Biochemist: A lone tryptophan marks this site on the Sel1 repeat-containing protein from Butyrivibrio, and the binder facing it is an antibody Fv.

The target sequence is: MDIQKKQKLLDLIDKAGKGSIEAAEEIAMAYFTGSLEGKKNLVKAKKWASYAAKHGSENAADILKKLS

The starting design is: VH: EVQLVQSGAEVKKPGSSVKVSCKASGGSFSTSDISWVRQAPGQGLEWMGGIMPRYGIINYAQKFQGRVTITADESTSTAYMELSSLRSEDTAVYYCARSTRGAGGDKTSWGQGTLVTVSS VL: NFMLTQPHSVSESPGKTVTISCTRSSGSITDGLIYWYQQRPGSAPTTVIYRNNKRPSGVPDRFSGSIDSSSNSASLTISGLKTEDEADYYCQSLDWNPLTRVFGGGTKLTVL

Predicted structure:
Amino acid sequence: MDIQKKQKLLDLIDKAGKGSIEAAEEIAMAYFTGSLEGKKNLVKAKKWASYAAKHGSENAADILKKLS
Amino acid sequence: EVQLVQSGAEVKKPGSSVKVSCKASGGSFSTSDISWVRQAPGQGLEWMGGIMPRYGIINYAQKFQGRVTITADESTSTAYMELSSLRSEDTAVYYCARSTRGAGGDKTSWGQGTLVTVSS
Amino acid sequence: NFMLTQPHSVSESPGKTVTISCTRSSGSITDGLIYWYQQRPGSAPTTVIYRNNKRPSGVPDRFSGSIDSSSNSASLTISGLKTEDEADYYCQSLDWNPLTRVFGGGTKLTVL
């Protein structure tokens, strides 16, 4: 993973941990698709999606449906 | 403004455990990224671990893996750090720190610190 | 595992500029997101730089942060030094794999 992608992920993690629903949704999608690590991580995708789905994210709710 | 109030100082014997609490007074835990950081006398800051309660994410520094347990109770807005198998080098001030986003950028609030003394 | 190495102390006169380095021992400095904290004696730390180079509201623009991949380091630069800037300064890296934070050893800044 190149420097720009690592730094973008770190920025999203910082923002999500501080309350950003949009950042949490983006992280969840990246783990779901495998774009972060070159391989899907469905355990982490579920963790990042669960709060966003409860608070109105349709994309995160779709992720959770596909994992159940 | 939400403040973090930590439990009081403790004196412990080697081999025992300590559990320090950190309560958010007058506020919500839901937007928190909570870290536990210690500072031995005359020494620097050392990150022990952290929790993002809303996501169920908990991480520990490798040095403390297996000895530290970090939990949170969102219903009481309280985080906990338990350190087991205490040694004299665990004597330190233990801080909780809460990070949030604000209009003026990131905001980090720190508890007042809890002195844990491990003496033989 | 890695360490962040800072100079133990730096000293400079009021009105001058100081730079505090934070060098990563293994892996790349860009594998983490860098923060800087100020701690005065007897007080909890406060944030002066977050996410590499951003300032919280209330932190003057004479504080700046930078990343240098070639030296594998981050730097805190304080221009127009004031006596109130005398404190300990810590860098910290937020790494994602595993998701952890590491503090540097700290730097005592003396303004004299």

Structural biologist: The structures, and whether a mutation strengthens, weakens or preserves binding, are computed rather than measured. Numbering runs sequentially along each chain, with no antibody scheme. The starting design is our first running best.

Biochemist: Heavy-chain R54 rests against target Y51. True or false: R54Y would favor binding.

Structural biologist: False; it is predicted to disfavor binding. No reliable pose emerges, so the contacts offer no explanation.

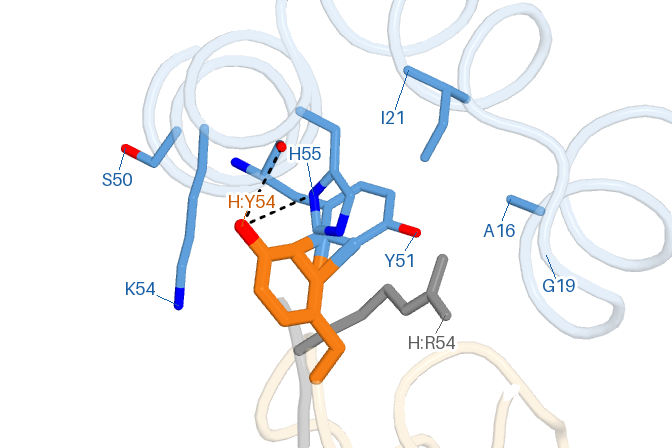
Heavy-chain R54Y near target Y51 and K54, with the old side chain gray, the new one orange and target residues blue. Here and below, any dashes link polar atoms that lie close in one sampled model; a bond that most other predictions lack is treated as absent in the text.

Biochemist: Heavy-chain D106 forms a salt bridge with target K18, close to the like charge of target D14. Were the binder to carry D106K, how would it fare?

Structural biologist: Far worse than the running best, by prediction. The new contacts are uncertain, but reversing the charge probably turns attraction to target K18 into repulsion.

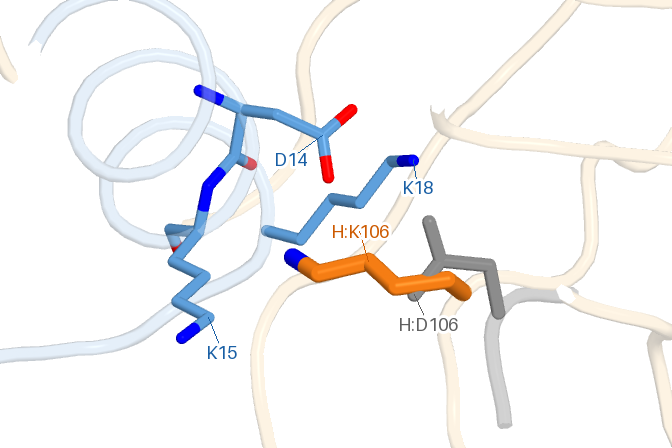
Heavy-chain D106K laid onto the earlier pose, beside target D14, K15 and K18.

Biochemist: Light-chain L99 contacts target I13. Sort L99Y into one of three bins: stronger binder, weaker binder or no change.

Structural biologist: A much weaker binder is predicted, with no dependable placement. Leucine pairs well with another aliphatic side chain, and a larger, more polar ring may not fit.

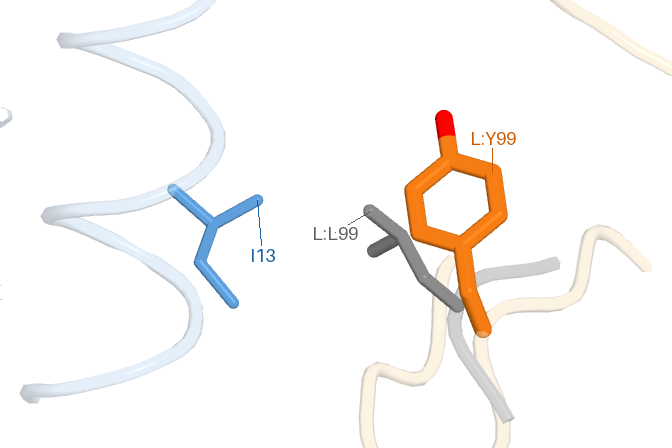
Light-chain L99Y superimposed on the earlier pose, next to target I13.

Biochemist: Heavy-chain S99 lies against target K18. How does S99L stack up against the running best?

Structural biologist: Behind it in predicted binding. The geometry is unresolved, though leucine could crowd a lysine that small, polar serine accommodates.

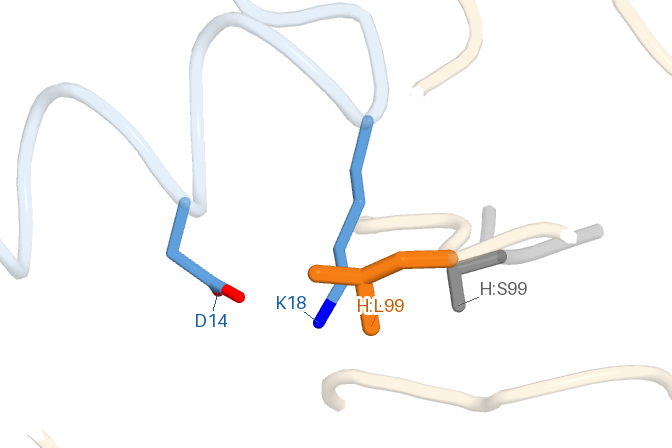
Heavy-chain S99L laid onto the earlier pose, with target D14 and K18.

Biochemist: Back to heavy-chain R54, on target Y51. Give me a call on R54L: keep, cut or indifferent?

Structural biologist: Cut; predicted binding worsens sharply, and no pose is trustworthy. Perhaps leucine lacks the reach and flat face that arginine can offer an aromatic ring.

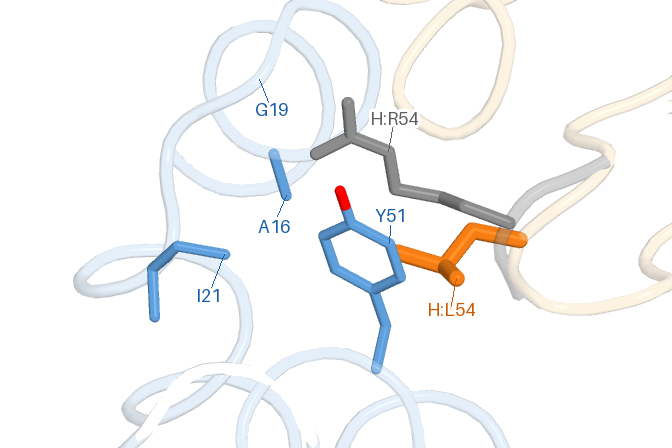
Heavy-chain R54L superimposed on the earlier pose, near target G19 and Y51.

Biochemist: Light-chain T30 touches target I3, and its backbone hydrogen-bonds to target Q7. True or false: T30Q would favor binding.

Structural biologist: False; computed binding is about the same, so threonine stays. Glutamine preserves both contacts and adds none, which plausibly accounts for the tie.

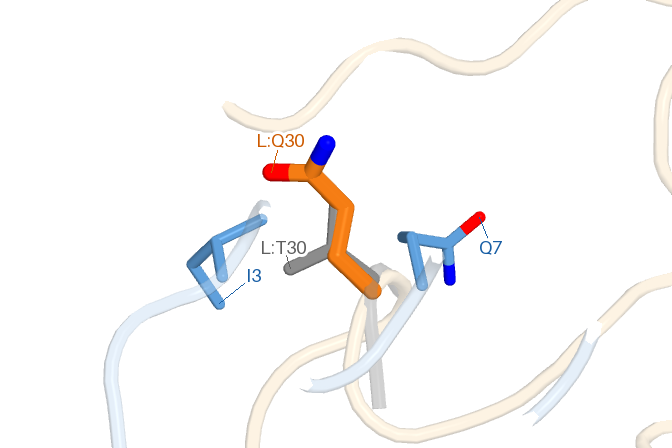
Light-chain T30Q beside target I3 and Q7.

Biochemist: Heavy-chain D106E retains the negative charge that pairs with target K18. How would a binder carrying it fare?

Structural biologist: It is expected to fare worse. I cannot place the glutamate with confidence, but charge alone seems insufficient: the salt bridge may depend on aspartate's shorter reach.

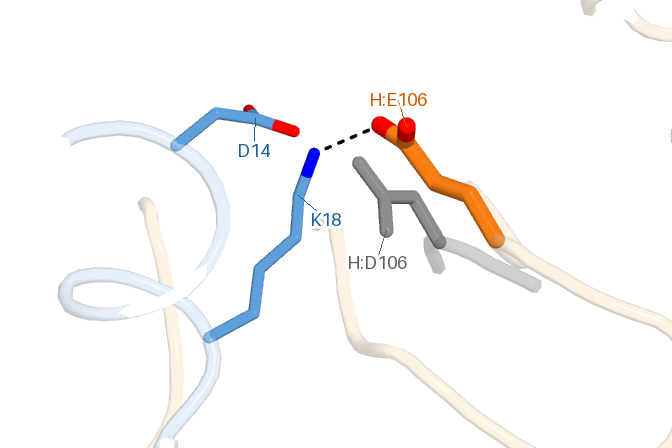
Heavy-chain D106E with target D14 and K18.

Biochemist: Light-chain R51 makes salt bridges to target D11 and D14, while light-chain L94 grazes target L10 and D14. Is R51K/L94K stronger, weaker or unchanged?

Structural biologist: Much weaker in the prediction, with no settled pose. Lysine may not span two carboxylates as arginine's broad guanidinium can, but either mutation could be responsible.

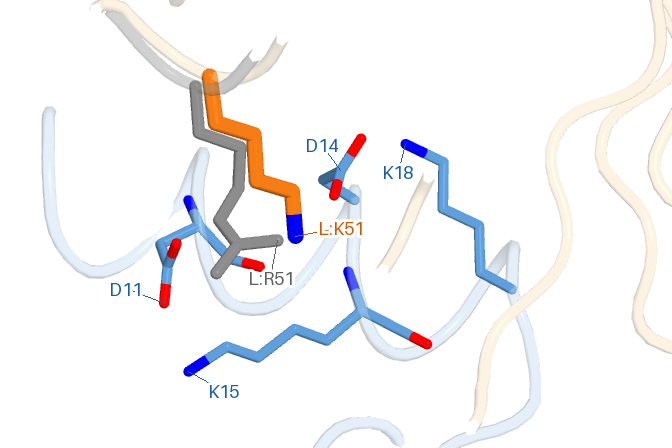
Light-chain R51K laid onto the earlier pose, facing target D11, D14, K15 and K18.

Biochemist: Light-chain W96 spreads across target M1, L9, L10, I13 and E37. How does W96L compare with the running best?

Structural biologist: Far ahead in predicted binding, and it becomes the running best. Leucine touches only target L9 and L10, but light-chain L94 now packs against target L10, and light-chain N97 hydrogen-bonds to target E37 and K44. The smaller side chain probably lets the whole loop settle better, despite touching less itself.

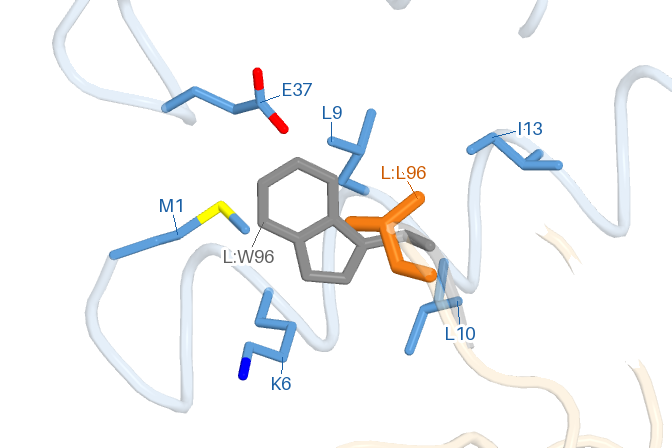
Light-chain W96L among target M1, L9, L10, I13 and E37.

Biochemist: Light-chain T30 still meets target I3 and Q7. What is your call on T30M: keep, cut or indifferent?

Structural biologist: Cut; modelled binding drops steeply. There is no credible pose, and the loss is unexplained, since methionine would seem a reasonable neighbor for isoleucine.

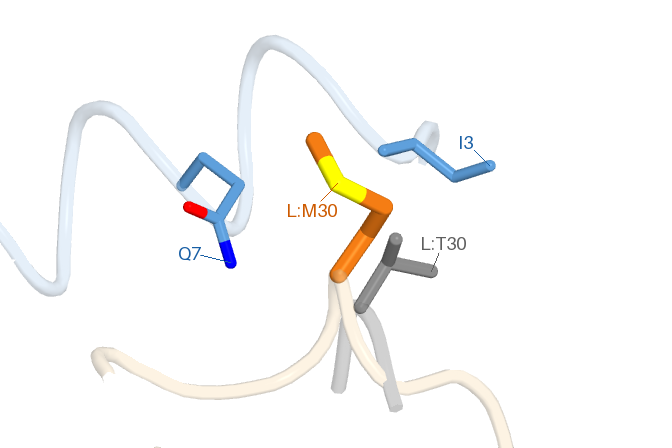
Light-chain T30M superimposed on the earlier pose, by target I3 and Q7.

Biochemist: Heavy-chain R54 leans on target Y51, and heavy-chain R101 on target K18. True or false: R54Y/R101Y would favor binding.

Structural biologist: True, as predicted, and both join light-chain W96L in the running best. Heavy-chain Y54 stays on target Y51. Heavy-chain Y101 covers target K15, K18 and S20, with a backbone-to-backbone hydrogen bond to K18. Light-chain R101, a different arginine, gains a salt bridge to target D14, though some packing elsewhere is lost.

A neutral ring probably suits those lysines better than a positive charge does. Heavy-chain R54Y alone lost ground, which points toward R101Y, but that was in another background, so the credit stays with the pair.

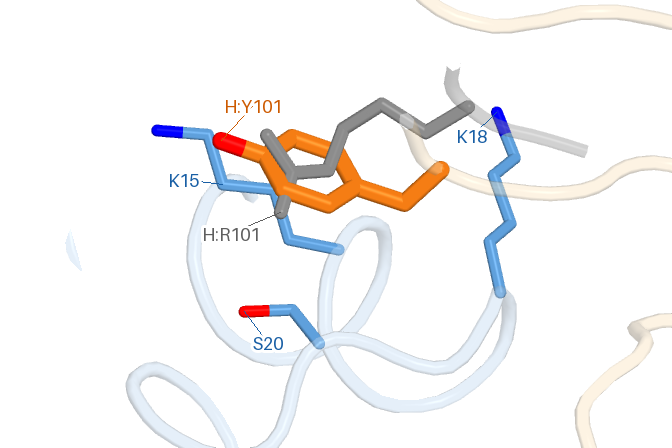
Heavy-chain R101Y alongside target K15, K18 and S20.

Biochemist: Heavy-chain S32 just brushes target G17, and light-chain L33 sits on target L10. Were the binder to carry S32L/L33I, how would it do?

Structural biologist: Far worse, according to the prediction. Heavy-chain L32 finds no lasting target contact, while light-chain I33 touches target L10 and D14. Those contacts don't explain the drop, and neither mutation can be singled out.

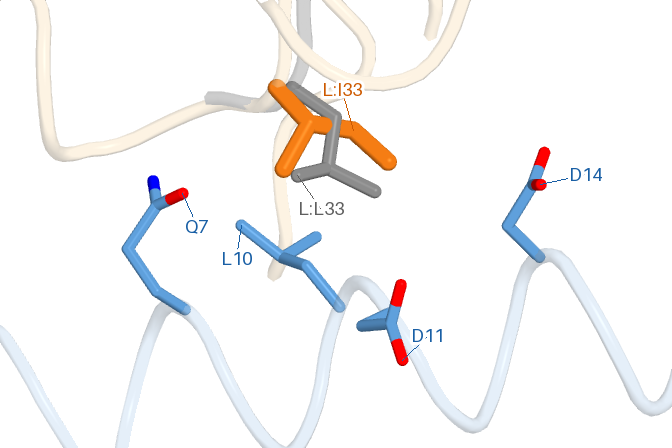
Light-chain L33I near target Q7, L10, D11 and D14.

Biochemist: Heavy-chain S99 adjoins target K18, and light-chain R51 bridges target D11 and D14. Which bin takes S99E/R51H: stronger, weaker or no change?

Structural biologist: Weaker, by a large computed margin, with the pose undetermined. Histidine is shorter and mostly neutral, so it probably forfeits the salt bridges. Glutamate might also crowd its site or repel target D14.

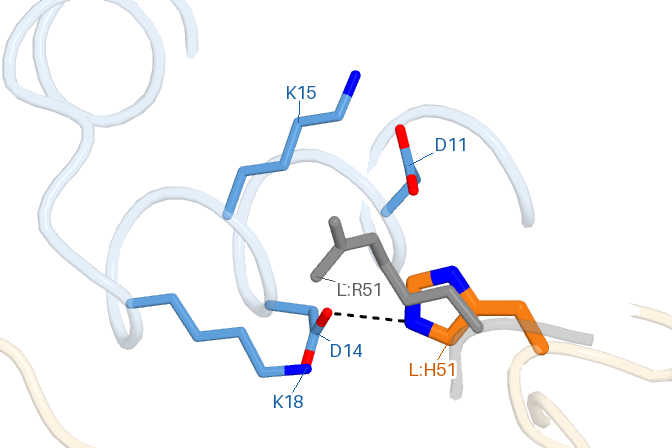
Light-chain R51H with target D11, D14, K15 and K18.

Biochemist: Light-chain G32 hydrogen-bonds through its backbone to target Q7. How does G32M stack up?

Structural biologist: Roughly level in predicted binding, so glycine stays. The bond persists, presumably because it needs no side chain. Elsewhere, heavy-chain T31 gains a backbone hydrogen bond with target G19 and light-chain L94 regains contact with target L10, without evident benefit.

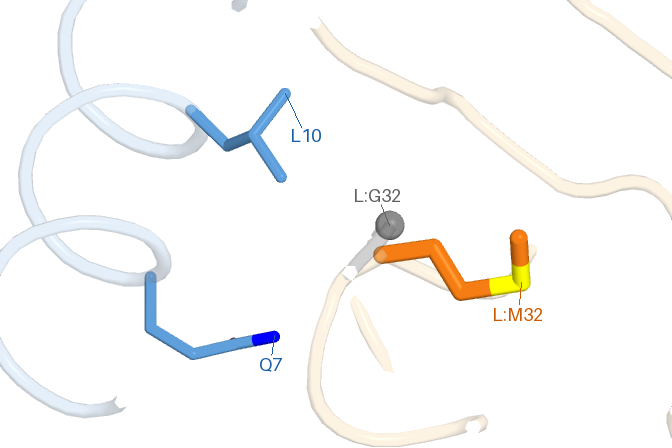
Light-chain G32M next to target Q7 and L10.

Biochemist: Light-chain L33 rests on target L10. Keep, cut or indifferent for L33S?

Structural biologist: Cut; predicted binding is much poorer. No clear pose emerges, but serine is probably too small and polar to cover that leucine.

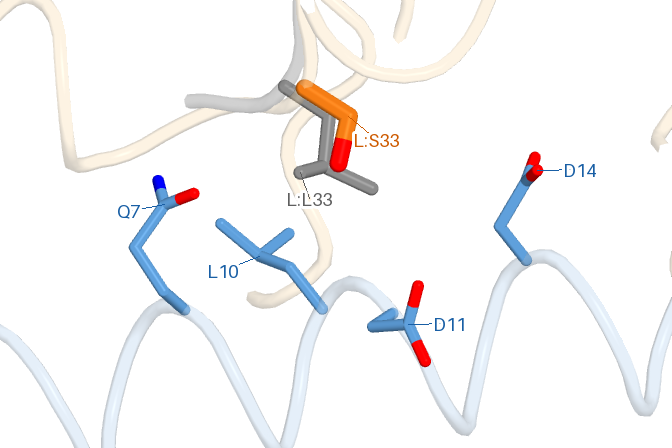
Light-chain L33S laid onto the earlier pose, near target Q7, L10 and D14.

Biochemist: Take light-chain T30 again, against target I3 and backbone-bonded to target Q7. True or false: T30L would favor binding.

Structural biologist: True; predicted binding improves, and the mutation enters the running best. Leucine retains both contacts and also packs against target Q7. With glutamine level earlier and methionine far behind, I infer that its branched shape matters as well as its hydrophobicity.

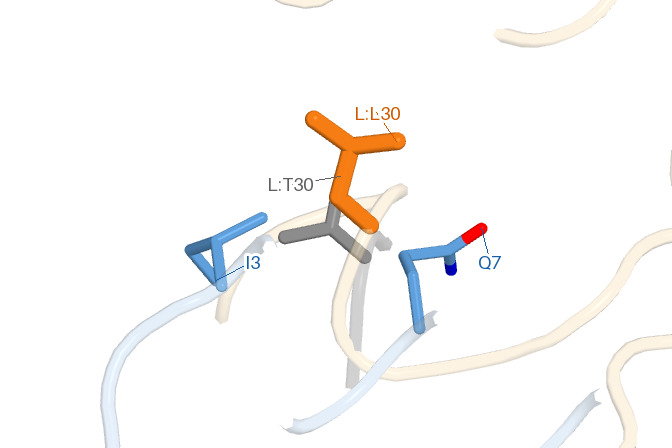
Light-chain T30L beside target I3 and Q7.

Biochemist: Heavy-chain Y101 lies over target K15, K18 and S20, and heavy-chain D106 pairs with that K18. How would a binder with Y101F/D106Y fare?

Structural biologist: It is expected to fare far worse. Heavy-chain F101 loses target S20. Heavy-chain Y106 touches target K18 without a salt bridge, although heavy-chain D33 picks one up. Losing heavy-chain D106 is the likelier cause, given its other substitutions, but the missing hydroxyl may contribute.

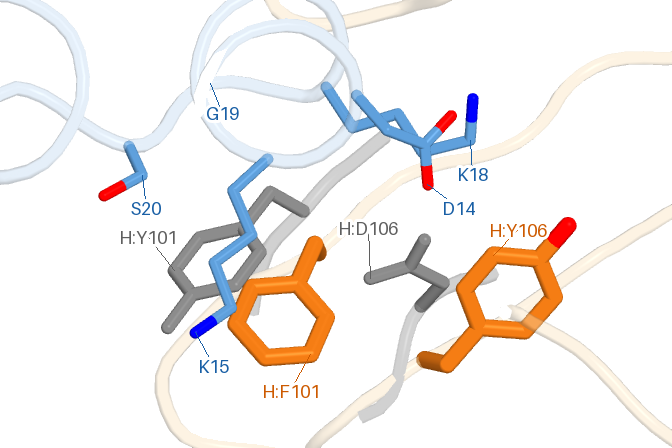
Heavy-chain Y101F/D106Y around target D14, K15, K18 and S20.

Biochemist: Heavy-chain Y54 contacts target Y51, while light-chain N97 now only skims target E37 and K44. Sort Y54F/N97Y: stronger, weaker or no change?

Structural biologist: Much weaker, by prediction, and without a reliable structure. The lost hydroxyl could matter, or the new ring could crowd the light-chain loop; this variant cannot separate the two.

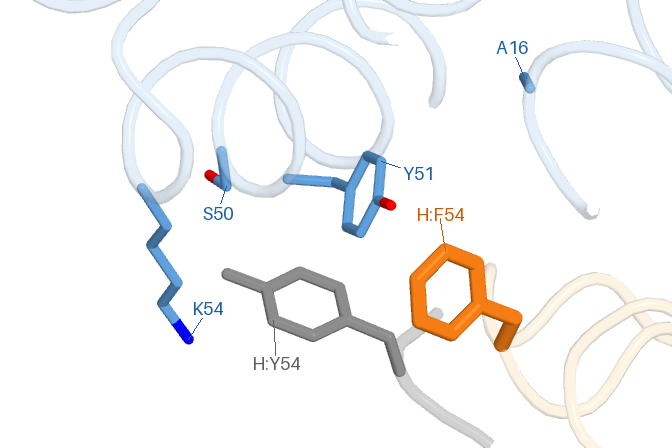
Heavy-chain Y54F near target A16, S50, Y51 and K54.

Biochemist: Which design comes out best overall?

Structural biologist: The one carrying heavy-chain R54Y/R101Y and light-chain T30L/W96L. It is predicted to bind far better than the start, with a confidently modelled interface.

Its sequence is: VH: EVQLVQSGAEVKKPGSSVKVSCKASGGSFSTSDISWVRQAPGQGLEWMGGIMPYYGIINYAQKFQGRVTITADESTSTAYMELSSLRSEDTAVYYCARSTYGAGGDKTSWGQGTLVTVSS VL: NFMLTQPHSVSESPGKTVTISCTRSSGSILDGLIYWYQQRPGSAPTTVIYRNNKRPSGVPDRFSGSIDSSSNSASLTISGLKTEDEADYYCQSLDLNPLTRVFGGGTKLTVL

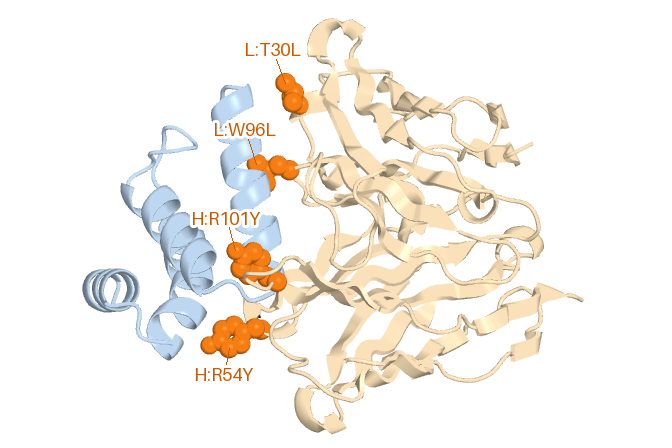
The whole final complex, with the target pale blue, the binder pale orange and side chains that differ from the start as orange spheres.

Biochemist: So what does this target want from a binder?

Structural biologist: At the charged center, the predictions favor closely matched partners: light-chain R51 across target D11 and D14, and the short acid of heavy-chain D106 at target K18. Beside them, they favor small heavy-chain S99 and the ring of heavy-chain Y101 along target K15 and K18. That tyrosine is supported only together with heavy-chain Y54, on target Y51. Heavy-chain Y55 and I57 cover the target's tryptophan, W48, though no variant probes them.

Along the hydrophobic stretch, they favor light-chain leucines: L30 on target I3, L33 and L96 around target L9 and L10, and L99 on target I13.

They disfavor large aromatics at light-chain 96 and 99, methionine at light-chain 30, serine at light-chain 33, and leucine at heavy-chain 54 or 99. Every replacement tried for heavy-chain D106 or light-chain R51 also lowers predicted binding, even with the charge preserved, although the arginine is only ever changed alongside another mutation.